The target was an acyl-CoA thioesterase from Gammaproteobacteria.

Target sequence: MNDLNARFPVVISQDLVWGDMDAFAHINNTVYFRYFEDVRIEYFKRIKVLEYMNRTQVGPILASARCDFRAPLTFPDRIQVGTIATDFEAKRFTMKYEVHSEGLGKVAAKGEGTIVYYDYANKRSCEIPAEILASIKTLQTDYA

Starting minibinder: GLKVKISSRPVKQNGLDFLMIQLDLVFSNGSKTIYLFFTMNEEELKEALEVVKEIIKQARKEDQ

The two are predicted to dock like this:
């Protein structure tokens, strides 16, 4: 049983794309980071990150990302990708990800990325805005 | 043991230029890929070297 919705405040689903497989007939490792990006963008939409950034020129940048590959993905399949924000510091936080394969019936990959808040007008990192922190807390009220 | 591949390329995030360092780590029983993004100022370059060194050091311990 897949319980990503119980562990992650944001979960998206998608079908795998045949053209994303490499010569070994598995989804290319780089594609998993696209899956993380897609769910991260959905998360950011729900907490109004892009709206805030457009208004203030203050927004996130990705400082690092990693993926632990647990089982290869092969077309055809459908996946669910969940994300949650954790490990908050003044200027940064971590987003954690899991990719669940319906075809395999299990988690195929786990990942994380460090998000640093950035002032694009002054080209320096900055504190996470209180408005953004409040939106995250609201979105994640029932999550650990 | 552990196989390490390191590569880098320039990338943009929201119009800003970064150097992306990619670490591909292949263990006897699995693999990991890590991307690190650096803005190429002196302080971040110092941090980048230490981060890469620590990642490789930890990975060698995990492989044993």
């Amino acid at each position: 049983m897949n319980d990503l919705n119980a562990r992650f405040p944001v979960v998206i689903s998608q079908d795998l794309v045949w053209g994303d497989m490499d010569a070994f007939a598995h989804i290319n490792n780089t594609v998993y980071f696209r899956y993380f990006e897609d769910v991260r963008i959905e998360y950011f939409k729900r907490i109004k990150v892009l709206e805030y950034m457009n208004r203030t020129q203050v927004g996130p940048i990705l400082a690092s990302a990693r993926c632990d590959f647990r089982a290869p993905l092969t077309f055809p399949d459908r996946i669910q990708v969940g994300t949650i924000a954790t490990d908050f510091e003044a200027k940064r936080f971590t987003m954690k990800y899991e990719v669940h394969s319906e075809g395999l019936g299990k988690v195929a990959a786990k990942g994380e990325g460090t998000i640093v808040y950035y002032d694009y007008a002054n080209k320096r990192s900055c504190e996470i805005p209180a408005e953004i922190l409040a939106s995250i807390k609201t979105l994640q009220t029932d999550y650990a | 043991g552990l196989k390490v591949k390191i590569s880098s390329r320039p990338v943009k995030q929201n119009g800003l230029d970064f150097l992306m360092i990619q670490l591909d780590l292949v263990f006897s029983n699995g693999s990991k890929t890590i991307y690190l993004f650096f803005t190429m100022n002196e302080e971040e370059l110092k941090e980048a070297l230490e981060v890469v060194k620590e990642i490789i050091k930890q990975a060698r311990k995990e492989d044993q």

All structures and outcomes described here were computed, not measured by experiment.

The first trial combined F18L, S31A and F37D. The binder's Phe18 had rested against target Ile61, and its Ser31 had paired backbones with target Phe69. Its Phe37 had covered target Leu62, Ala63 and Ser64, with a backbone hydrogen bond to Ala63. The predicted effect on binding was strongly unfavorable. No reliable complex emerged, so new contacts could not be read. A charge replacing a ring on a largely nonpolar patch was one plausible cause.

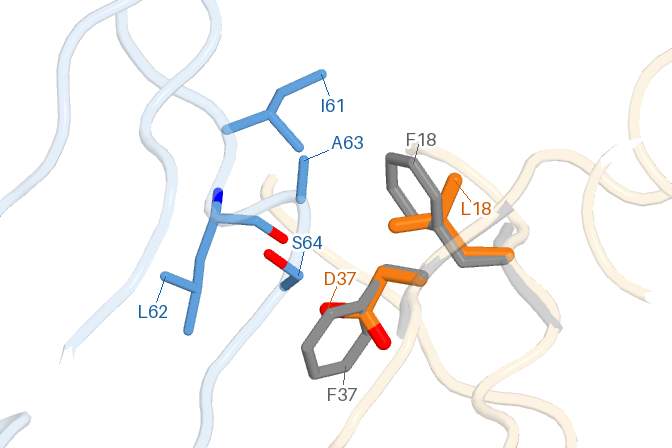
F37D and F18L near target Ile61, Leu62, Ala63 and Ser64, with old side chains gray, new ones orange and target residues blue. Here and below, any dashes link polar atoms that lie close in one sampled model; the description keeps to bonds found in a majority of the models.

The second trial paired K32P with V51E. Lys32, on the binder's third strand, had touched target Asp68 and sat near the like charge of Arg66, while the helical Val51 had no lasting target contact. Relative to the starting design, the pair seemed in the model to disfavor complex formation heavily. The binder's placement became uncertain. Proline may have distorted the strand, or glutamate may have unsettled the fold.

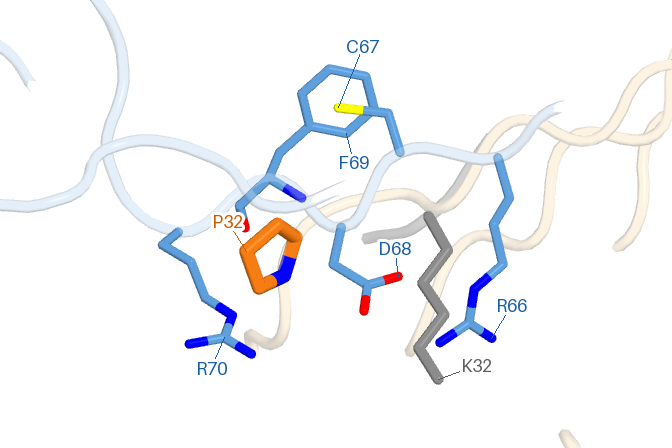
K32P laid onto the earlier pose, beside target Arg66 through Arg70.

Next came N14L, S31M and F37L. The binder's loop residue Asn14 had leaned on target Tyr120 and hydrogen-bonded to it, while Ser31 and Phe37 had held target Phe69 and Ala63 through the backbone. With these mutations, the binder was expected to bind much less tightly. It found no convincing position. Leucine could not reproduce an asparagine side-chain hydrogen bond or a flat ring, and either loss may have mattered.

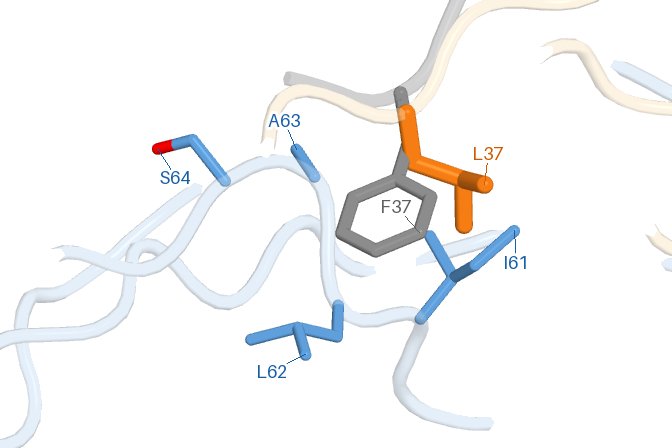
F37L beside target Ile61, Leu62, Ala63 and Ser64.

The fourth trial made S31G, T33D and I34N along the binder's third strand. Ser31 had paired with target Phe69, and Ile34 had lain against Arg66. Thr33 had touched target Phe33 and Phe69 and paired backbones with Cys67. The computed effect on binding was sharply negative, with no dependable pose. All three replacements are poor strand formers, so the pairing edge probably suffered.

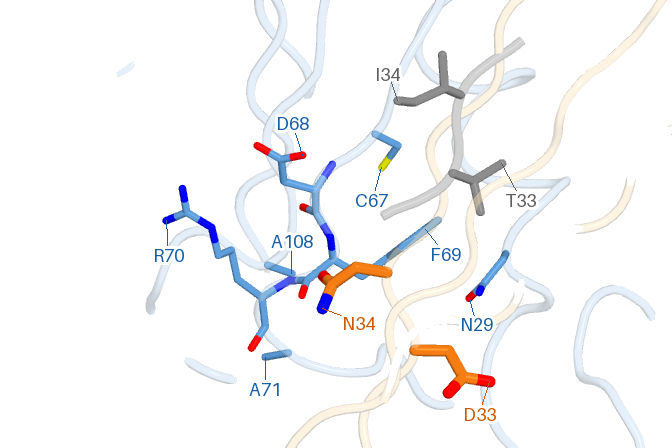
T33D and I34N laid onto the earlier pose, with target residues including Asn29, Cys67, Asp68 and Phe69.

The fifth trial brought Q13D, L16Y and K32Y. On the binder's first strand, Gln13 had touched target Leu62 and hydrogen-bonded to its backbone. On the second, Leu16 had nestled against target Tyr118 and Tyr120, and on the third, Lys32 had met Asp68. Against the starting design, this set appeared to disfavor the modelled complex greatly. Docking was unresolved. Aspartate may have been too short to replace glutamine, though either bulky tyrosine could also have contributed.

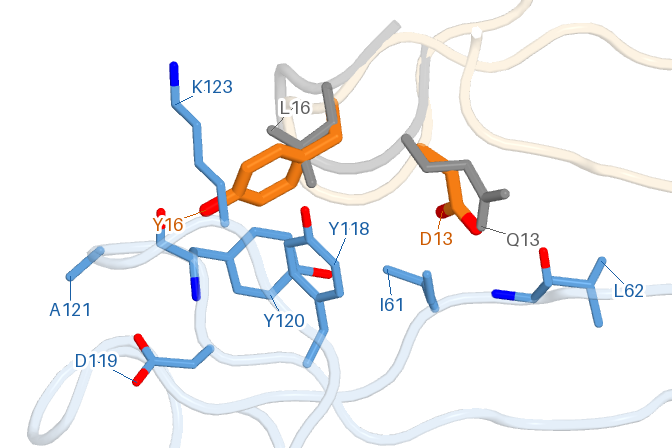
L16Y and Q13D laid onto the earlier pose, with target residues including Ile61, Leu62, Tyr118 and Tyr120.

The sixth trial tested Q13Y and F37Y, at two binder residues that had both touched target Leu62. The binder was expected to hold on far more weakly, and no trustworthy arrangement was found. Tyrosine may have been too bulky at 13, or its hydroxyl unwelcome at 37.

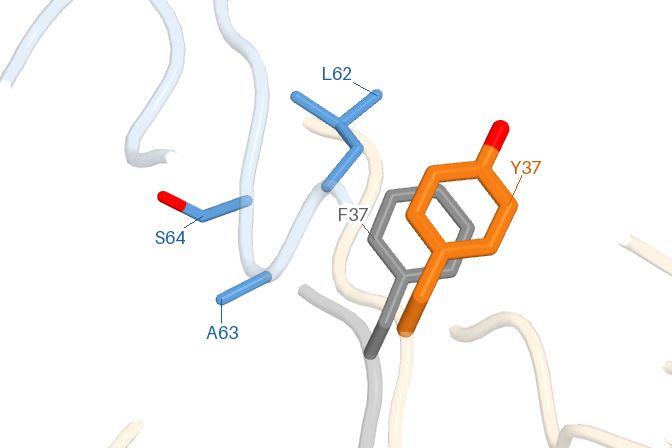
F37Y beside target Leu62, Ala63 and Ser64.

The seventh trial made F37M alone, replacing the binder's ring over target Leu62, Ala63 and Ser64. Its predicted effect on binding was unfavorable, and the pose was uncertain. Since methionine is also nonpolar, the shape of phenylalanine probably counted as well as its hydrophobicity.

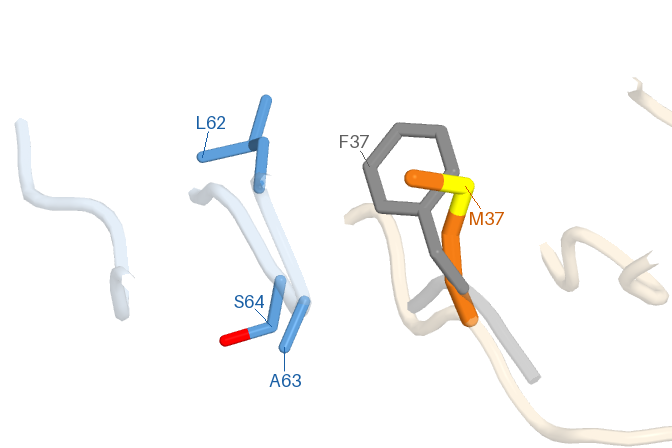
F37M beside target Leu62, Ala63 and Ser64.

The eighth trial joined N14V and F18Y, where the binder had hydrogen-bonded to target Tyr120 and rested on Ile61, respectively. Compared with the starting design, the pair seemed to work against the computed complex. No firm placement resulted. Valine removed a polar group and tyrosine added one beside a nonpolar residue, and either could have been costly.

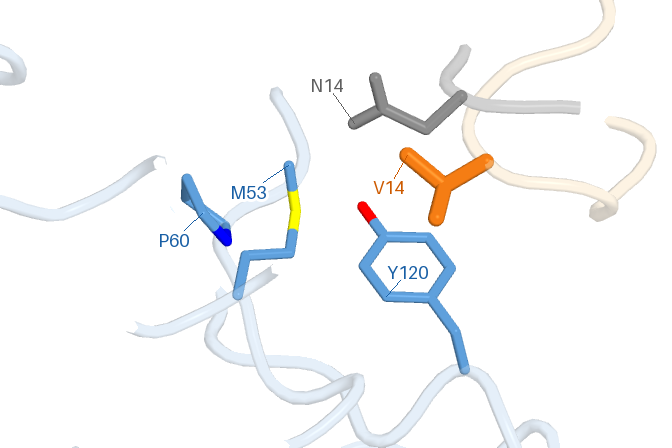
N14V laid onto the earlier pose, near target Met53, Pro60 and Tyr120.

The ninth trial combined Q13T, L16I and F37D. The binder's Gln13 and Phe37 had shared target Leu62, and its Leu16 had touched Tyr118 and Tyr120. Binding was expected to be much looser, and the complex was poorly defined. Aspartate at 37 was again a suspect, as was the short reach of threonine.

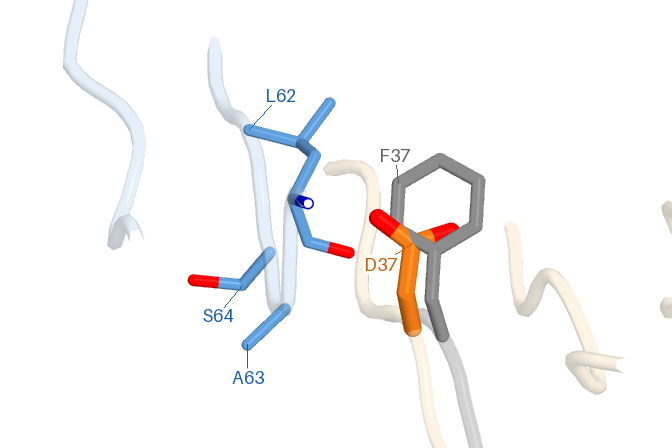
F37D laid onto the earlier pose, beside target Leu62, Ala63 and Ser64.

The tenth trial made L16K and S31G, at the binder's contacts with the two target tyrosines and with the Phe69 backbone. The predicted effect was heavily adverse, leaving no credible pose. Lysine would have brought a charge near target Lys123, while glycine may have loosened the strand.

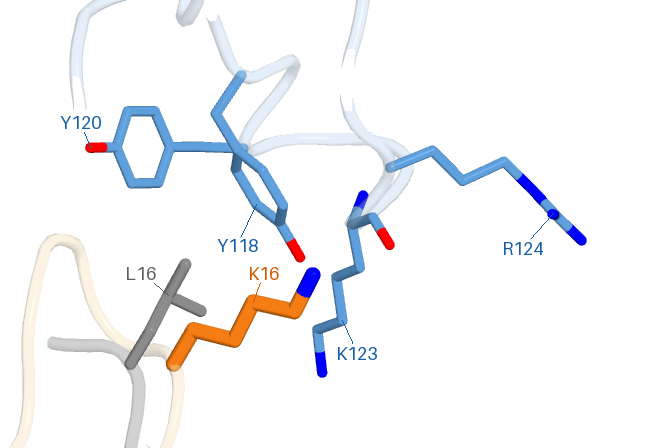
L16K laid onto the earlier pose, near target Tyr118, Tyr120, Lys123 and Arg124.

The eleventh trial took F18Y alone, altering the binder's ring against target Ile61. Relative to the starting design, it seemed to disfavor the modelled complex, which could not be placed with confidence. A single added hydroxyl was enough, suggesting that this spot suited a wholly nonpolar ring.

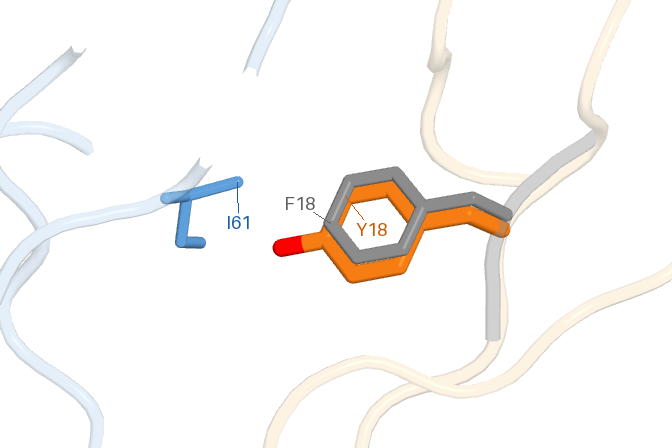
F18Y beside target Ile61.

The twelfth trial was L16I alone, where the binder's leucine had lain against target Tyr118 and Tyr120. With it, the binder was expected to bind more tightly, and this became the current lead. Ile16 kept both tyrosines and also reached target Lys123. That extra contact may have helped, as may isoleucine's preference for strands. The ninth trial's loss therefore probably came from its other mutations.

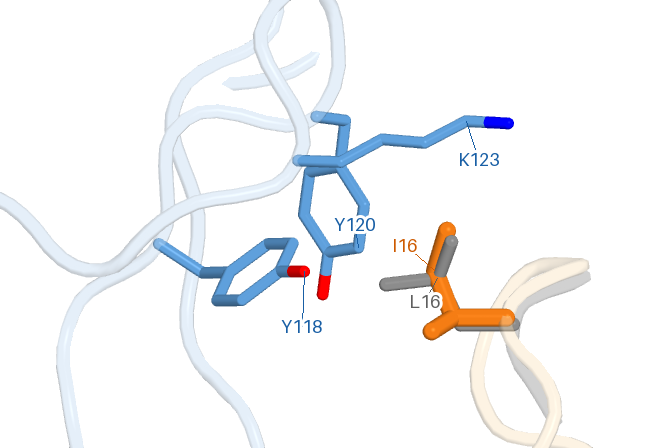
L16I beside target Tyr118, Tyr120 and Lys123.

The thirteenth trial introduced Q13M. In the current lead, Gln13 had touched target Ile61 and Leu62 and hydrogen-bonded to the Leu62 backbone. The computed effect on binding was very unfavorable, with no settled pose. Methionine has similar length but no hydrogen-bond donor in its side chain, so the polar tip was probably important.

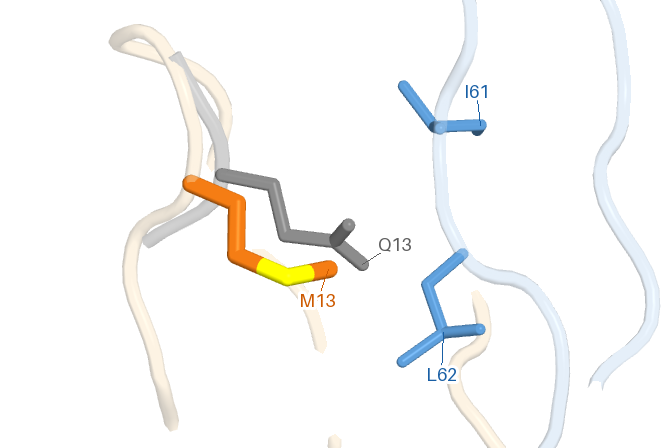
Q13M beside target Ile61 and Leu62.

The fourteenth trial tried F37R, again at the binder's ring over target Leu62, Ala63 and Ser64. Relative to the current lead, it seemed to disfavor the predicted complex strongly. The binder had no clear position. A flexible, charged side chain was presumably a poor match for this patch.

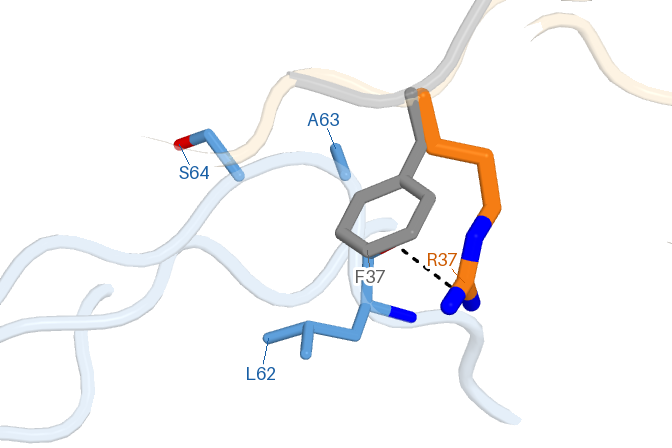
F37R beside target Leu62, Ala63 and Ser64.

The fifteenth trial combined Q13R, I16L and K32S. The binder's Gln13 had engaged target Ile61 and Leu62, its Ile16 had touched Tyr118, Tyr120 and Lys123, and its Lys32 had lain against Asp68. The binder was expected to bind much more tightly, and all three mutations entered the current lead.

Arg13 kept the hydrogen bond and packing with target Leu62 but let go of Ile61, consistent with a need for a long donor. Leu16 held only the tyrosines. Ser32 touched target Asp68 and hydrogen-bonded to it. Elsewhere, the binder's Glu62 gained a salt bridge to target Arg66, and its Phe37 lost contact with Ser64. Removing a positive charge near Arg66 may have helped, but no mutation could be credited alone.

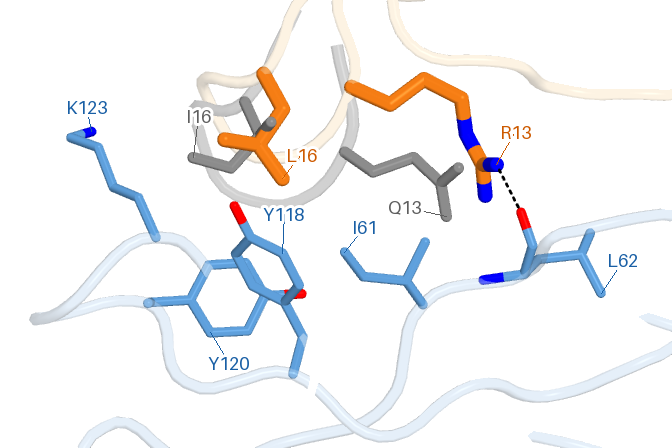
I16L and Q13R near target Ile61, Leu62, Tyr118, Tyr120 and Lys123.

The sixteenth trial paired N14D with Y35P. The binder's Asn14 had hydrogen-bonded to target Tyr120, and its Tyr35 had touched target Phe33 and paired backbones with Ala65. The predicted effect on binding was severely unfavorable, and no reliable pose remained. Proline lacks the backbone amide hydrogen used in strand pairing, making it the likelier cause, although the new charge at 14 was not tested separately.

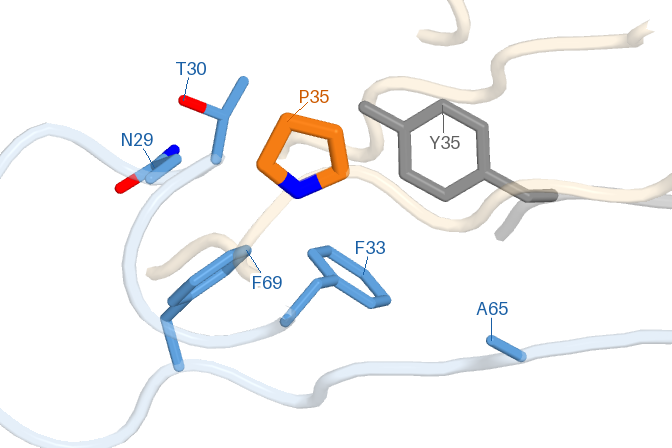
Y35P laid onto the earlier pose, near target Asn29, Thr30, Phe33, Ala65 and Phe69.

The seventeenth trial made R13Q and E62L. The binder's Arg13 had hydrogen-bonded to the backbone of target Leu62, and its helical Glu62 had formed the salt bridge with target Arg66. Relative to the current lead, the pair seemed to favor the modelled complex strongly, and both mutations were kept.

Gln13 made the same contacts as arginine, while the binder's new Leu62 had no persistent target contact. The pose shifted, moving the third strand's pairing by one residue. The binder's Ser32 took over the Phe69 backbone from Ser31 and released Asp68, which now hydrogen-bonded to Thr33. Its Ile34 gained contact with target Phe33. The new register may have fitted better, but the contacts did not explain how the mutations produced it.

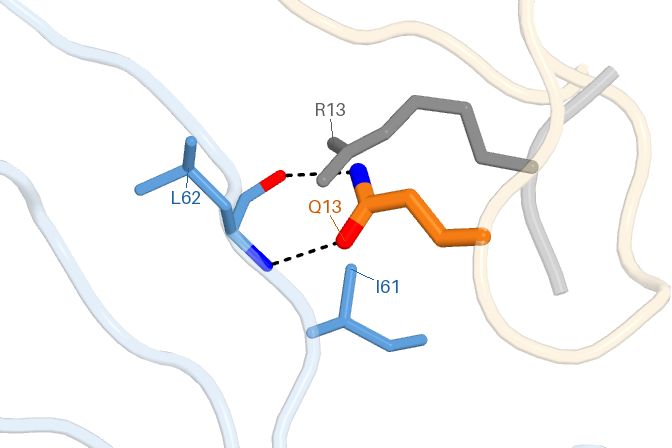
R13Q beside target Ile61 and Leu62.

This design was the best overall, with a confidently modelled interface and far better predicted binding than the start. After the reversions, it differed only by K32S and E62L.

Final sequence: GLKVKISSRPVKQNGLDFLMIQLDLVFSNGSSTIYLFFTMNEEELKEALEVVKEIIKQARKLDQ

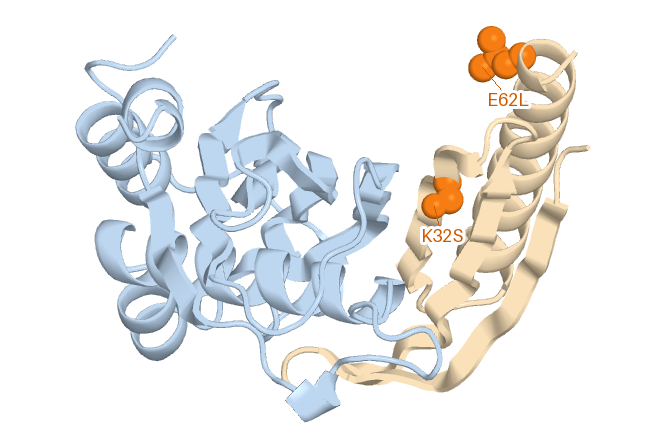
The final complex, with the target pale blue, the binder pale orange and side chains that differ from the start as orange spheres.

The predictions favored a binder that laid an unbroken strand along the target's Ala63 to Phe69 edge. In the final design, binder Ser32, Ile34, Leu36 and Phe38 paired backbones with target Phe69, Cys67, Ala65 and Ala63, respectively. Nonpolar side chains suited this face: Ile34 and Leu36 met target Phe33, and Phe38 covered Leu62 and Ala63. Between them, binder Thr33 hydrogen-bonded to target Asp68, Tyr35 lay against Arg66, and Phe37 touched Ser64.

Beyond that strand, the models preferred a long hydrogen-bond donor, glutamine or arginine, at binder position 13 for the target's Leu62 backbone. They favored leucine or isoleucine at 16 against target Tyr118 and Tyr120, and phenylalanine at 18 against Ile61. Asn14 appeared worth keeping for its hydrogen bond to target Tyr120, though it was never changed alone. Serine at 32 and leucine at 62 belonged to the best design, but the salt bridge to target Arg66 was dispensable.

The predictions argued against methionine at 13, tyrosine at 18 and every replacement tried at 37, although that position was only tested before the register shifted. On the weaker evidence of combined mutations, they also discouraged proline, glycine and other poor strand formers along the pairing edge.